A nanobody against a DUF4258 domain-containing protein

A tryptophan on a strand, with a second one close by, was the most distinctive residue of this site on a DUF4258 domain-containing protein from Lichenibacterium minor. Around it lay helical arginines, an isoleucine and a pair of aspartates. All structures and binding outcomes here were computed, not measured.

The target sequence: MKERLRMAQANYKTETGVVRSVAANPSCHWIWTRHAREEMRNDQRVIADIQHALTNGHVDLIERKQDDVWRVLGRDLDGKPCGVACAVDEDIPSIKVITTF

The starting nanobody, numbered sequentially rather than by an antibody scheme: QVQLVESGGGLVQAGGSLRLSCAASGFTSSIYQMAWYRQAPGKEREWVAAIGVETDLTKYADSVKGRFTISRDNAKNTVYLQMNSLKPEDTAVYYCYVFSSRQYWGQGTQVTVSA

In silico complex, binder last:
């Protein structure tokens, strides 16, 4: 099961390109849940850490429930592993940061 | 509406100091982060320093750690960048950045550090 999930992660190259492009777009609208802000505080992260992780990370999982939630794995500005669960809309453009870890 | 007013740039000799200011006004949503970026000729804009508004947590690019200090005045919605021990490679246009519901950028202030 975990090996199949790791192989599925390799199939998200298009979504990785989308999230990197949207996160780098100066016109991107950002939405932060209260939970995401609390997790960032607990991990001593600023918004720049999350923007860095999204611009330079990769999508490893997409949960397709009511809303598609993308899990992006990257590093923060201190070089520590940084995961971001987010909803991405290329057309607005927007990123909703649901949680960070 | 939203206005970011930068000041404090100029010409200085290497080893000198400058203090940049950016006054933010016209925001209808909470401000979450204030920051400074810079862009040297022929290079991409790069992050320099950031301060979280709720936490006052500060972070710095490696190239400026120990030389630059970001701070803010909450009563005035103003962010500062104290730049000490300036080097010629610090020469750039410095941009104020405010994150609220979206990203907002100042027009930039030139800092030139002569050898």
């Amino acid at each position: 099961m975990k090996e199949r999930l790791r192989m599925a992660q390799a199939n998200y190259k298009t979504e990785t390109g989308v999230v990197r492009s949207v996160a780098a777009n100066p016109s991107c609208h950002w939405i932060w849940t209260r939970h995401a802000r609390e997790e960032m505080r607990n991990d001593q992260r600023v918004i720049a850490d999350i923007q860095h992780a999204l611009t330079n990370g990769h999508v490893d999982l997409i949960e397709r429930k009511q809303d598609d939630v993308w899990r992006v794995l990257g590093r923060d500005l201190d070089g520590k592993p940084c995961g971001v669960a987010c909803a991405v809309d290329e057309d607005i453009p927007s990123i909703k940061v649901i949680t960070t870890f | 509406q939203v206005q970011l007013v930068e000041s404090g740039g100029g010409l200085v000799q290497a080893g000198g100091s400058l203090r940049l200011s950016c006054a933010a006004s016209g925001f209808t949503s909470s401000i979450y982060q204030m920051a400074w970026y810079r862009q040297a000729p022929g290079k991409e804009r790069e992050w320099v320093a950031a301060i979280g508004v709720e936490t006052d947590l500060t972070k710095y690019a490696d190239s400026v750690k120990g030389r630059f200090t970001i701070s803010r005045d909450n009563a005035k919605n103003t962010v500062y960048l104290q730049m000490n021990s300036l080097k010629p490679e610090d020469t750039a246009v410095y941009y104020c950045y405010v994150f609220s519901s979206r990203q907002y950028w100042g027009q930039g202030t030139q800092v030139t550090v002569s050898a």

At the start, the binder's CDR1 met target Arg37 and Ile47, CDR2 spanned target Arg41 to Asp78, and CDR3 lay against target Trp30 and Trp32.

Round one put leucine in place of Phe99 in CDR3, and predicted affinity improved greatly. Phenylalanine had rested on target Trp30, Trp32 and Ile47. Leucine kept Trp32 and reached Arg37, while binder Gln103 gained hydrogen bonds to both tryptophans. The smaller side chain probably let the loop settle better. This became the running best.

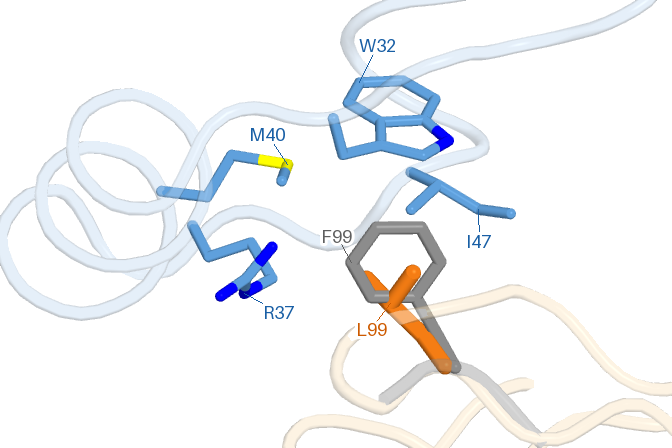
Leucine in place of Phe99 near target Trp32 and Arg37, with the old side chain gray, the new one orange and target residues blue. Here and below, any dashes link polar atoms that lie close in one sampled model; the text goes by what most predictions agree on, which may be fewer bonds.

Round two tried leucine in place of Gln33 and glutamate in place of Leu57, and the variant was seemingly a far weaker binder. No reliable pose emerged. Gln33 had hydrogen-bonded to the target backbone at Arg45 and Ile47, which leucine's side chain cannot do, and Leu57 had touched target Gln44. Either substitution could have been responsible.

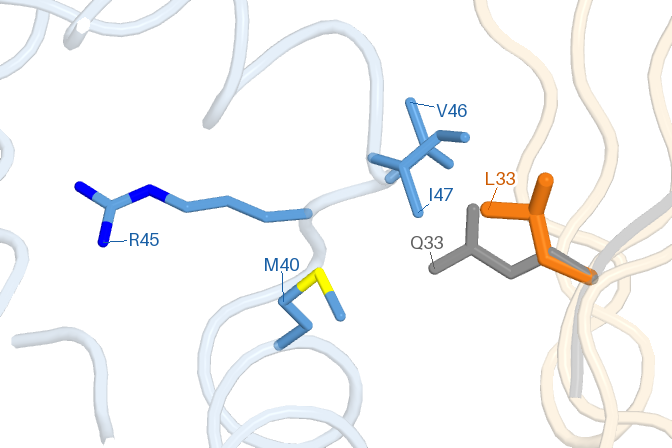
Leucine in place of Gln33, overlaid on the earlier pose beside target Arg45, Val46 and Ile47.

In round three, under tyrosine in place of Gln33 and tryptophan in place of Tyr97, computed affinity went down sharply. The model could not place this variant with confidence. Both original residues had contacted target Ile47, so larger rings may have crowded that spot.

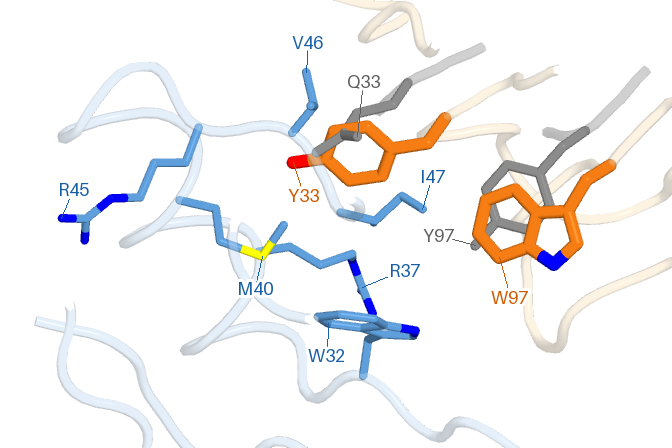
Tyrosine in place of Gln33 and tryptophan in place of Tyr97, near target Trp32 and Ile47.

Round four engineered glutamate in place of Gln103, which preserved predicted binding. Glutamate still leaned on target Trp30 but gave up the hydrogen bonds to both tryptophans, apparently at little cost. The running best stayed as it was.

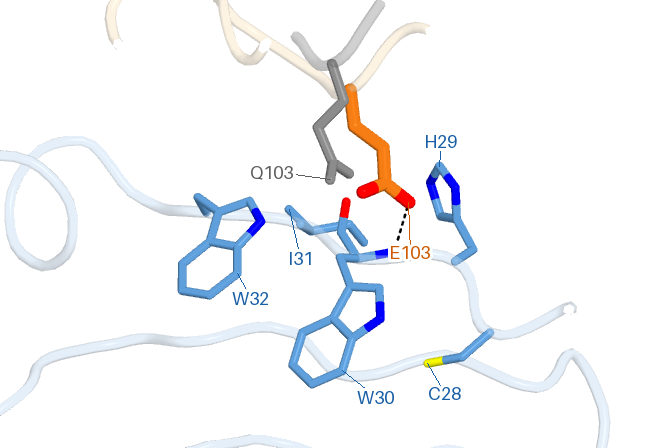
Glutamate in place of Gln103, beside target Trp30 and Trp32.

With arginine in place of Leu57 and aspartate in place of Ser101, the round five binder appeared, in the model, to bind much more tightly. Arg57 in CDR2 kept leucine's contact with target Gln44 and added a salt bridge to target Asp78. Where serine had only grazed target Arg37, Asp101 hydrogen-bonded to it through the backbone. Each new charge complemented its surroundings, though their shares could not be separated. Both were carried forward.

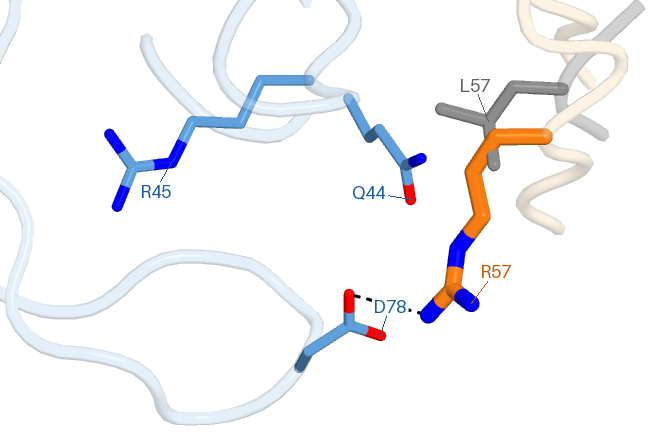
Arginine in place of Leu57, with target Gln44, Arg45 and Asp78.

For round six, lysine in place of Ser100, predicted affinity declined steeply. The serine's backbone had hydrogen-bonded to target Arg37, whereas the variant found no dependable pose. A long, positive side chain was plausibly unwelcome beside that arginine.

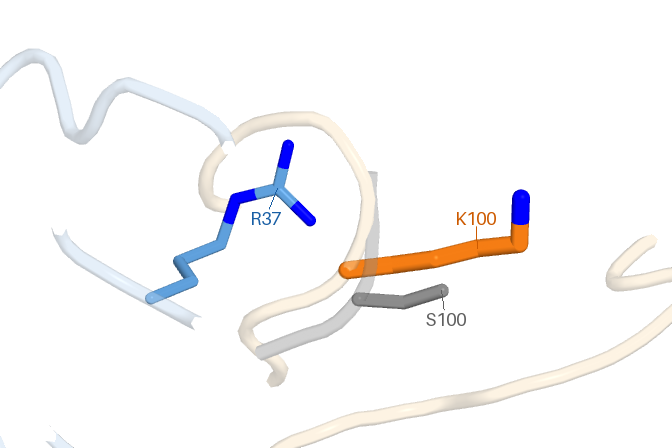
Lysine in place of Ser100, near target Arg37.

Round seven, with lysine in place of Asp101, was modelled as a far weaker binder. The backbone hydrogen bond to target Arg37 faded to a glancing contact, and binder Tyr32 left target Glu38. Charge repulsion was again the likely reason.

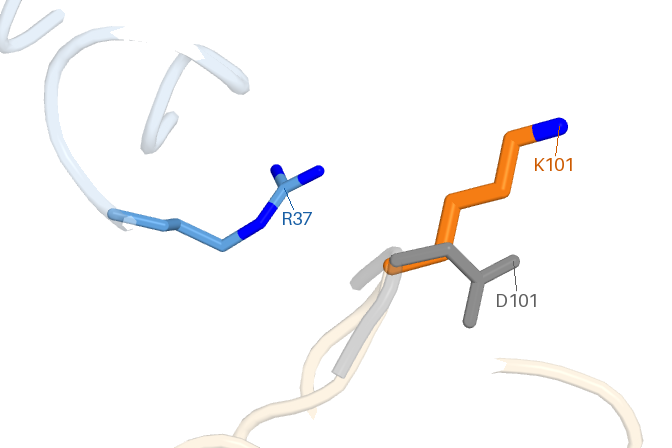
Lysine in place of Asp101, near target Arg37.

In round eight, under phenylalanine in place of Tyr32 and leucine in place of Lys59, expected affinity dropped a long way. No convincing complex formed. Binder Tyr32 had lain on target Arg37, Glu38 and Arg41, and Lys59 had formed salt bridges with target Asp49 and Asp78. Leucine could not supply those bridges, though the pairing left its share uncertain.

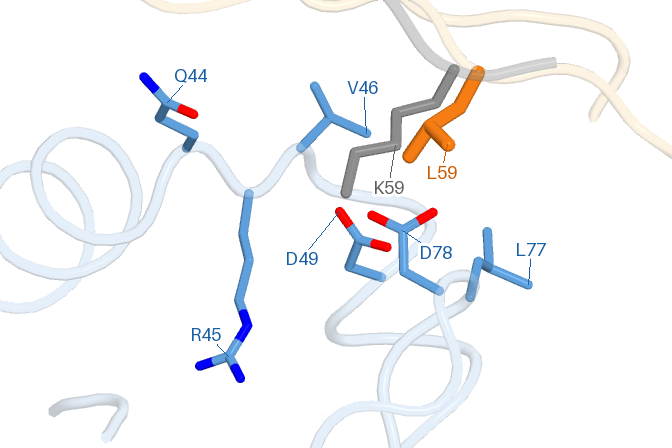
Leucine in place of Lys59, with target Val46, Asp49 and Asp78.

Round nine introduced glutamate in place of Asp101, leaving predicted binding about the same, and it was not adopted. Like lysine, glutamate lost the hydrogen bond and merely brushed target Arg37. Since only lysine was penalized, charge seemed to matter more here than that bond.

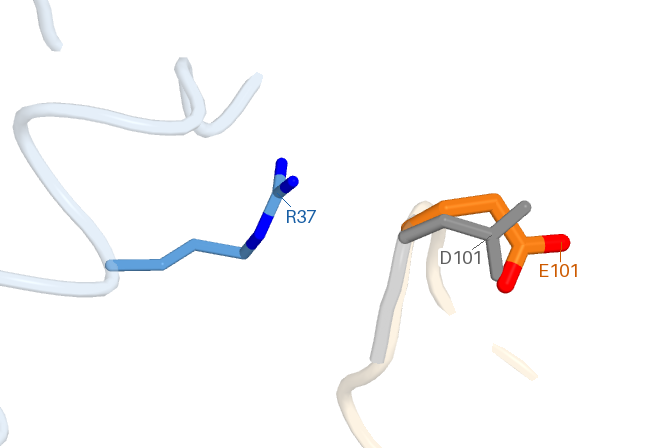
Glutamate in place of Asp101, near target Arg37.

With phenylalanine alone in place of Tyr32, the round ten binder was predicted to bind less tightly. The ring stayed on target Arg37 and Arg41 but traded Glu38 for Met40, and binder Asp101 lost its hydrogen bond. This charged patch seemed to prefer a side chain with a polar tip.

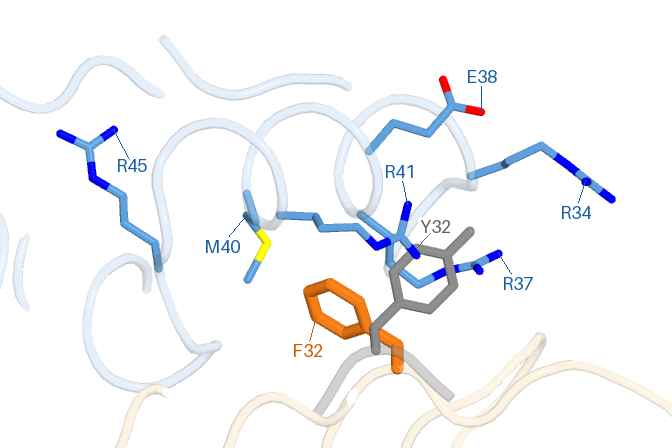
Phenylalanine in place of Tyr32, among target Arg37, Glu38, Met40 and Arg41.

For round eleven, leucine in place of Tyr32 and threonine in place of Leu99, computed affinity declined heavily. No trustworthy pose remained. The pair removed a polar group from the target's arginine patch and shortened the hydrophobic side chain against target Trp32, and either might have hurt.

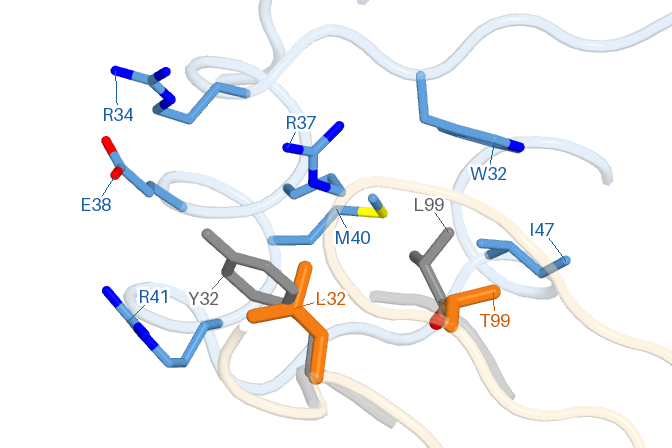
Leucine in place of Tyr32 and threonine in place of Leu99, overlaid on the earlier pose near target Trp32, Arg37 and Arg41.

Round twelve combined aspartate in place of Tyr32 with glutamate in place of Gln103, and the variant was seemingly a stronger binder. Where tyrosine had simply packed, Asp32 formed salt bridges with target Arg37 and Arg41. Glu103 kept glutamine's hydrogen bond to target Trp32, though not the one to Trp30, and binder Asp101 lost its bond to Arg37. Glu103 had been neutral on an earlier design, which pointed to the aspartate without proving it. Both entered the running best.

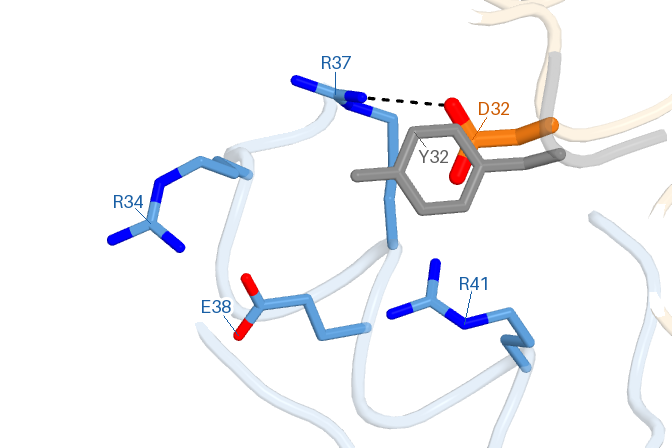
Aspartate in place of Tyr32, with target Arg37 and Arg41.

In round thirteen, under lysine in place of Gly52 and tyrosine in place of Leu99, predicted affinity went down sharply. Lysine pressed on target Val46, which glycine had hardly reached, and tyrosine added contact with target Ile47 and a hydrogen bond to the backbone of target Trp32. But binder Asp32 lost its salt bridge to Arg37, suggesting that the added bulk displaced a more valuable interaction.

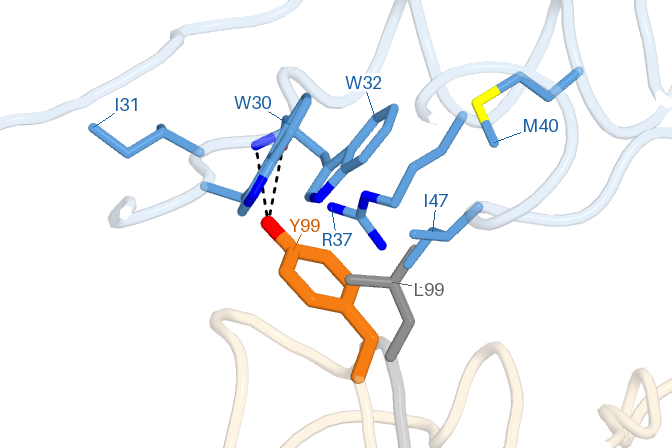
Tyrosine in place of Leu99, near target Trp32, Arg37 and Ile47.

Round fourteen engineered arginine in place of Lys59 and proline in place of Glu103, which loosened modelled binding. Arginine kept the salt bridges to target Asp49 and Asp78 but lost the hydrogen bond to the backbone of target Gln44. Proline scarcely met target Trp32, where glutamate had hydrogen-bonded. Either loss could have counted.

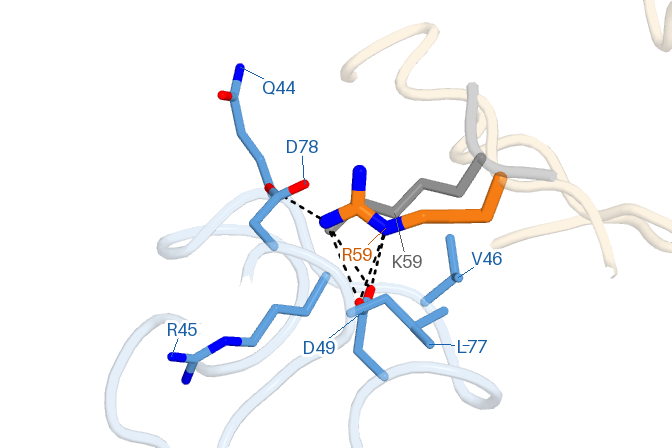
Arginine in place of Lys59, with target Gln44, Asp49 and Asp78.

With phenylalanine in place of Leu99 and glycine in place of Ser100, the round fifteen binder was expected to bind far less tightly. Glycine retained the backbone bond to target Arg37, and phenylalanine added contact with target Ile47. However, binder Asp32 lost its bridge to Arg41, and Glu103 its bond to target Trp32. This echoed round one's preference for leucine, although glycine may also have made the loop too flexible.

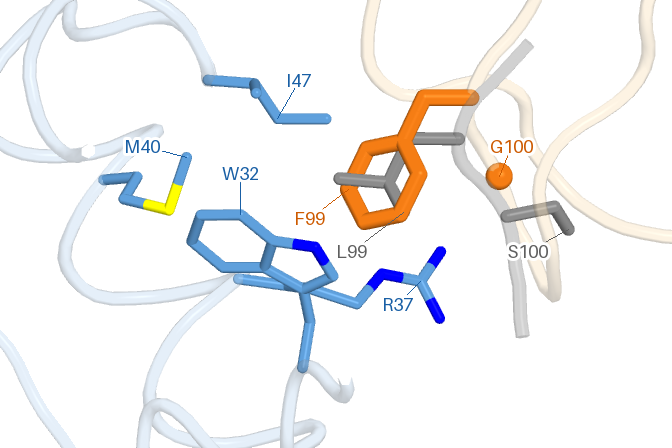
Phenylalanine in place of Leu99 and glycine in place of Ser100, near target Trp32 and Arg37.

For round sixteen, aspartate in place of Ser100 and methionine in place of Glu103, predicted affinity declined greatly. Asp100 kept the backbone bond to target Arg37, while methionine lay on both target tryptophans without glutamate's hydrogen bond. These modest changes did not explain so large a fall.

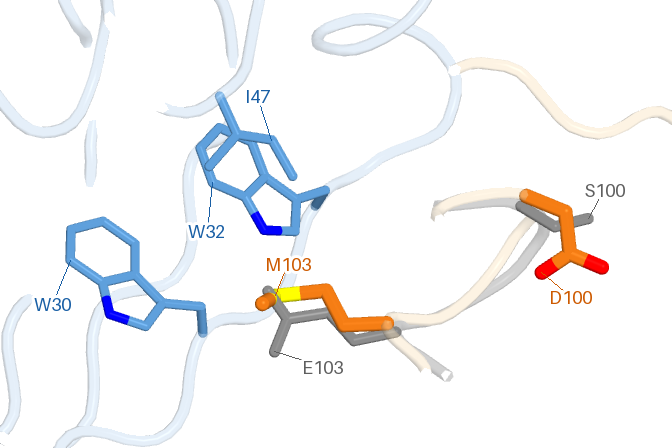
Aspartate in place of Ser100 and methionine in place of Glu103, near target Trp30 and Trp32.

Round seventeen, with alanine in place of Tyr97, was modelled as a much weaker binder. Tyrosine had covered target Ile47, whereas alanine made no lasting contact. Binder Leu99 and Glu103 picked up contact with Ile47, and Glu103 lost its bond to target Trp32, so the ring probably also braced its neighbours.

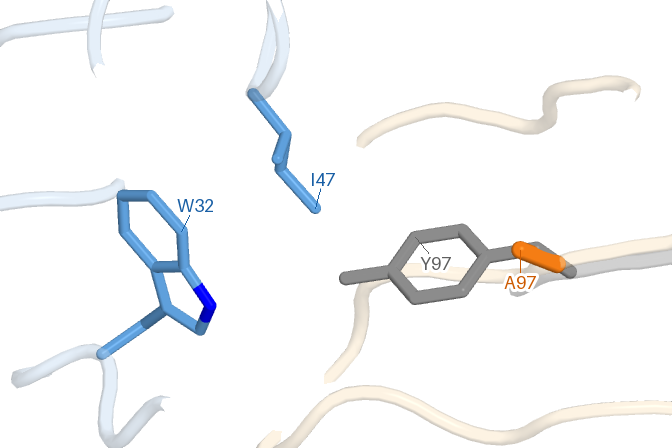
Alanine in place of Tyr97, near target Trp32 and Ile47.

The overall best was the round twelve design, carrying Asp32, Arg57, Leu99, Asp101 and Glu103. It had a confidently modelled interface and was predicted to bind far better than the start.

Its sequence: QVQLVESGGGLVQAGGSLRLSCAASGFTSSIDQMAWYRQAPGKEREWVAAIGVETDRTKYADSVKGRFTISRDNAKNTVYLQMNSLKPEDTAVYYCYVLSDREYWGQGTQVTVSA

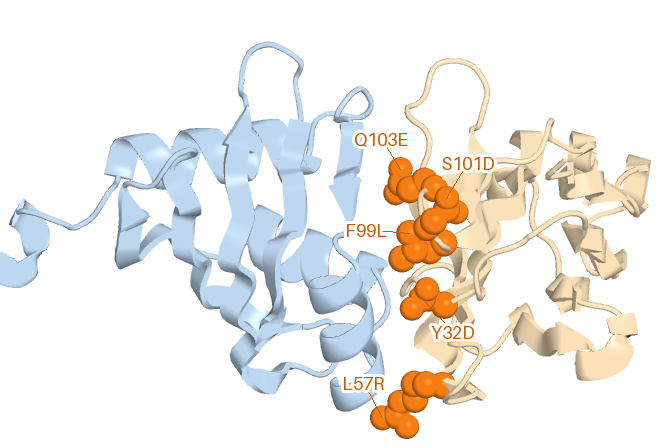
The final complex, with the target pale blue, the binder pale orange and the substituted side chains as orange spheres.

Overall, the predictions favored matching two oppositely charged patches on the target. Facing Arg37 and Arg41, they favored aspartate at binder position 32 and an acidic residue at 101. Facing Asp49 and Asp78, they favored lysine at binder position 59 and arginine at 57. Target Trp32 and Ile47 were best served by a compact leucine at binder position 99, tyrosine at 97, and glutamine or glutamate at 103. Binder Gln33 and Ser100 supplied hydrogen bonds and looked worth keeping, though Gln33 was only replaced in paired substitutions. The predictions counted against lysine beside target Arg37, a nonpolar residue at binder position 32, an aromatic ring at 99, and trimming away the ring at 97.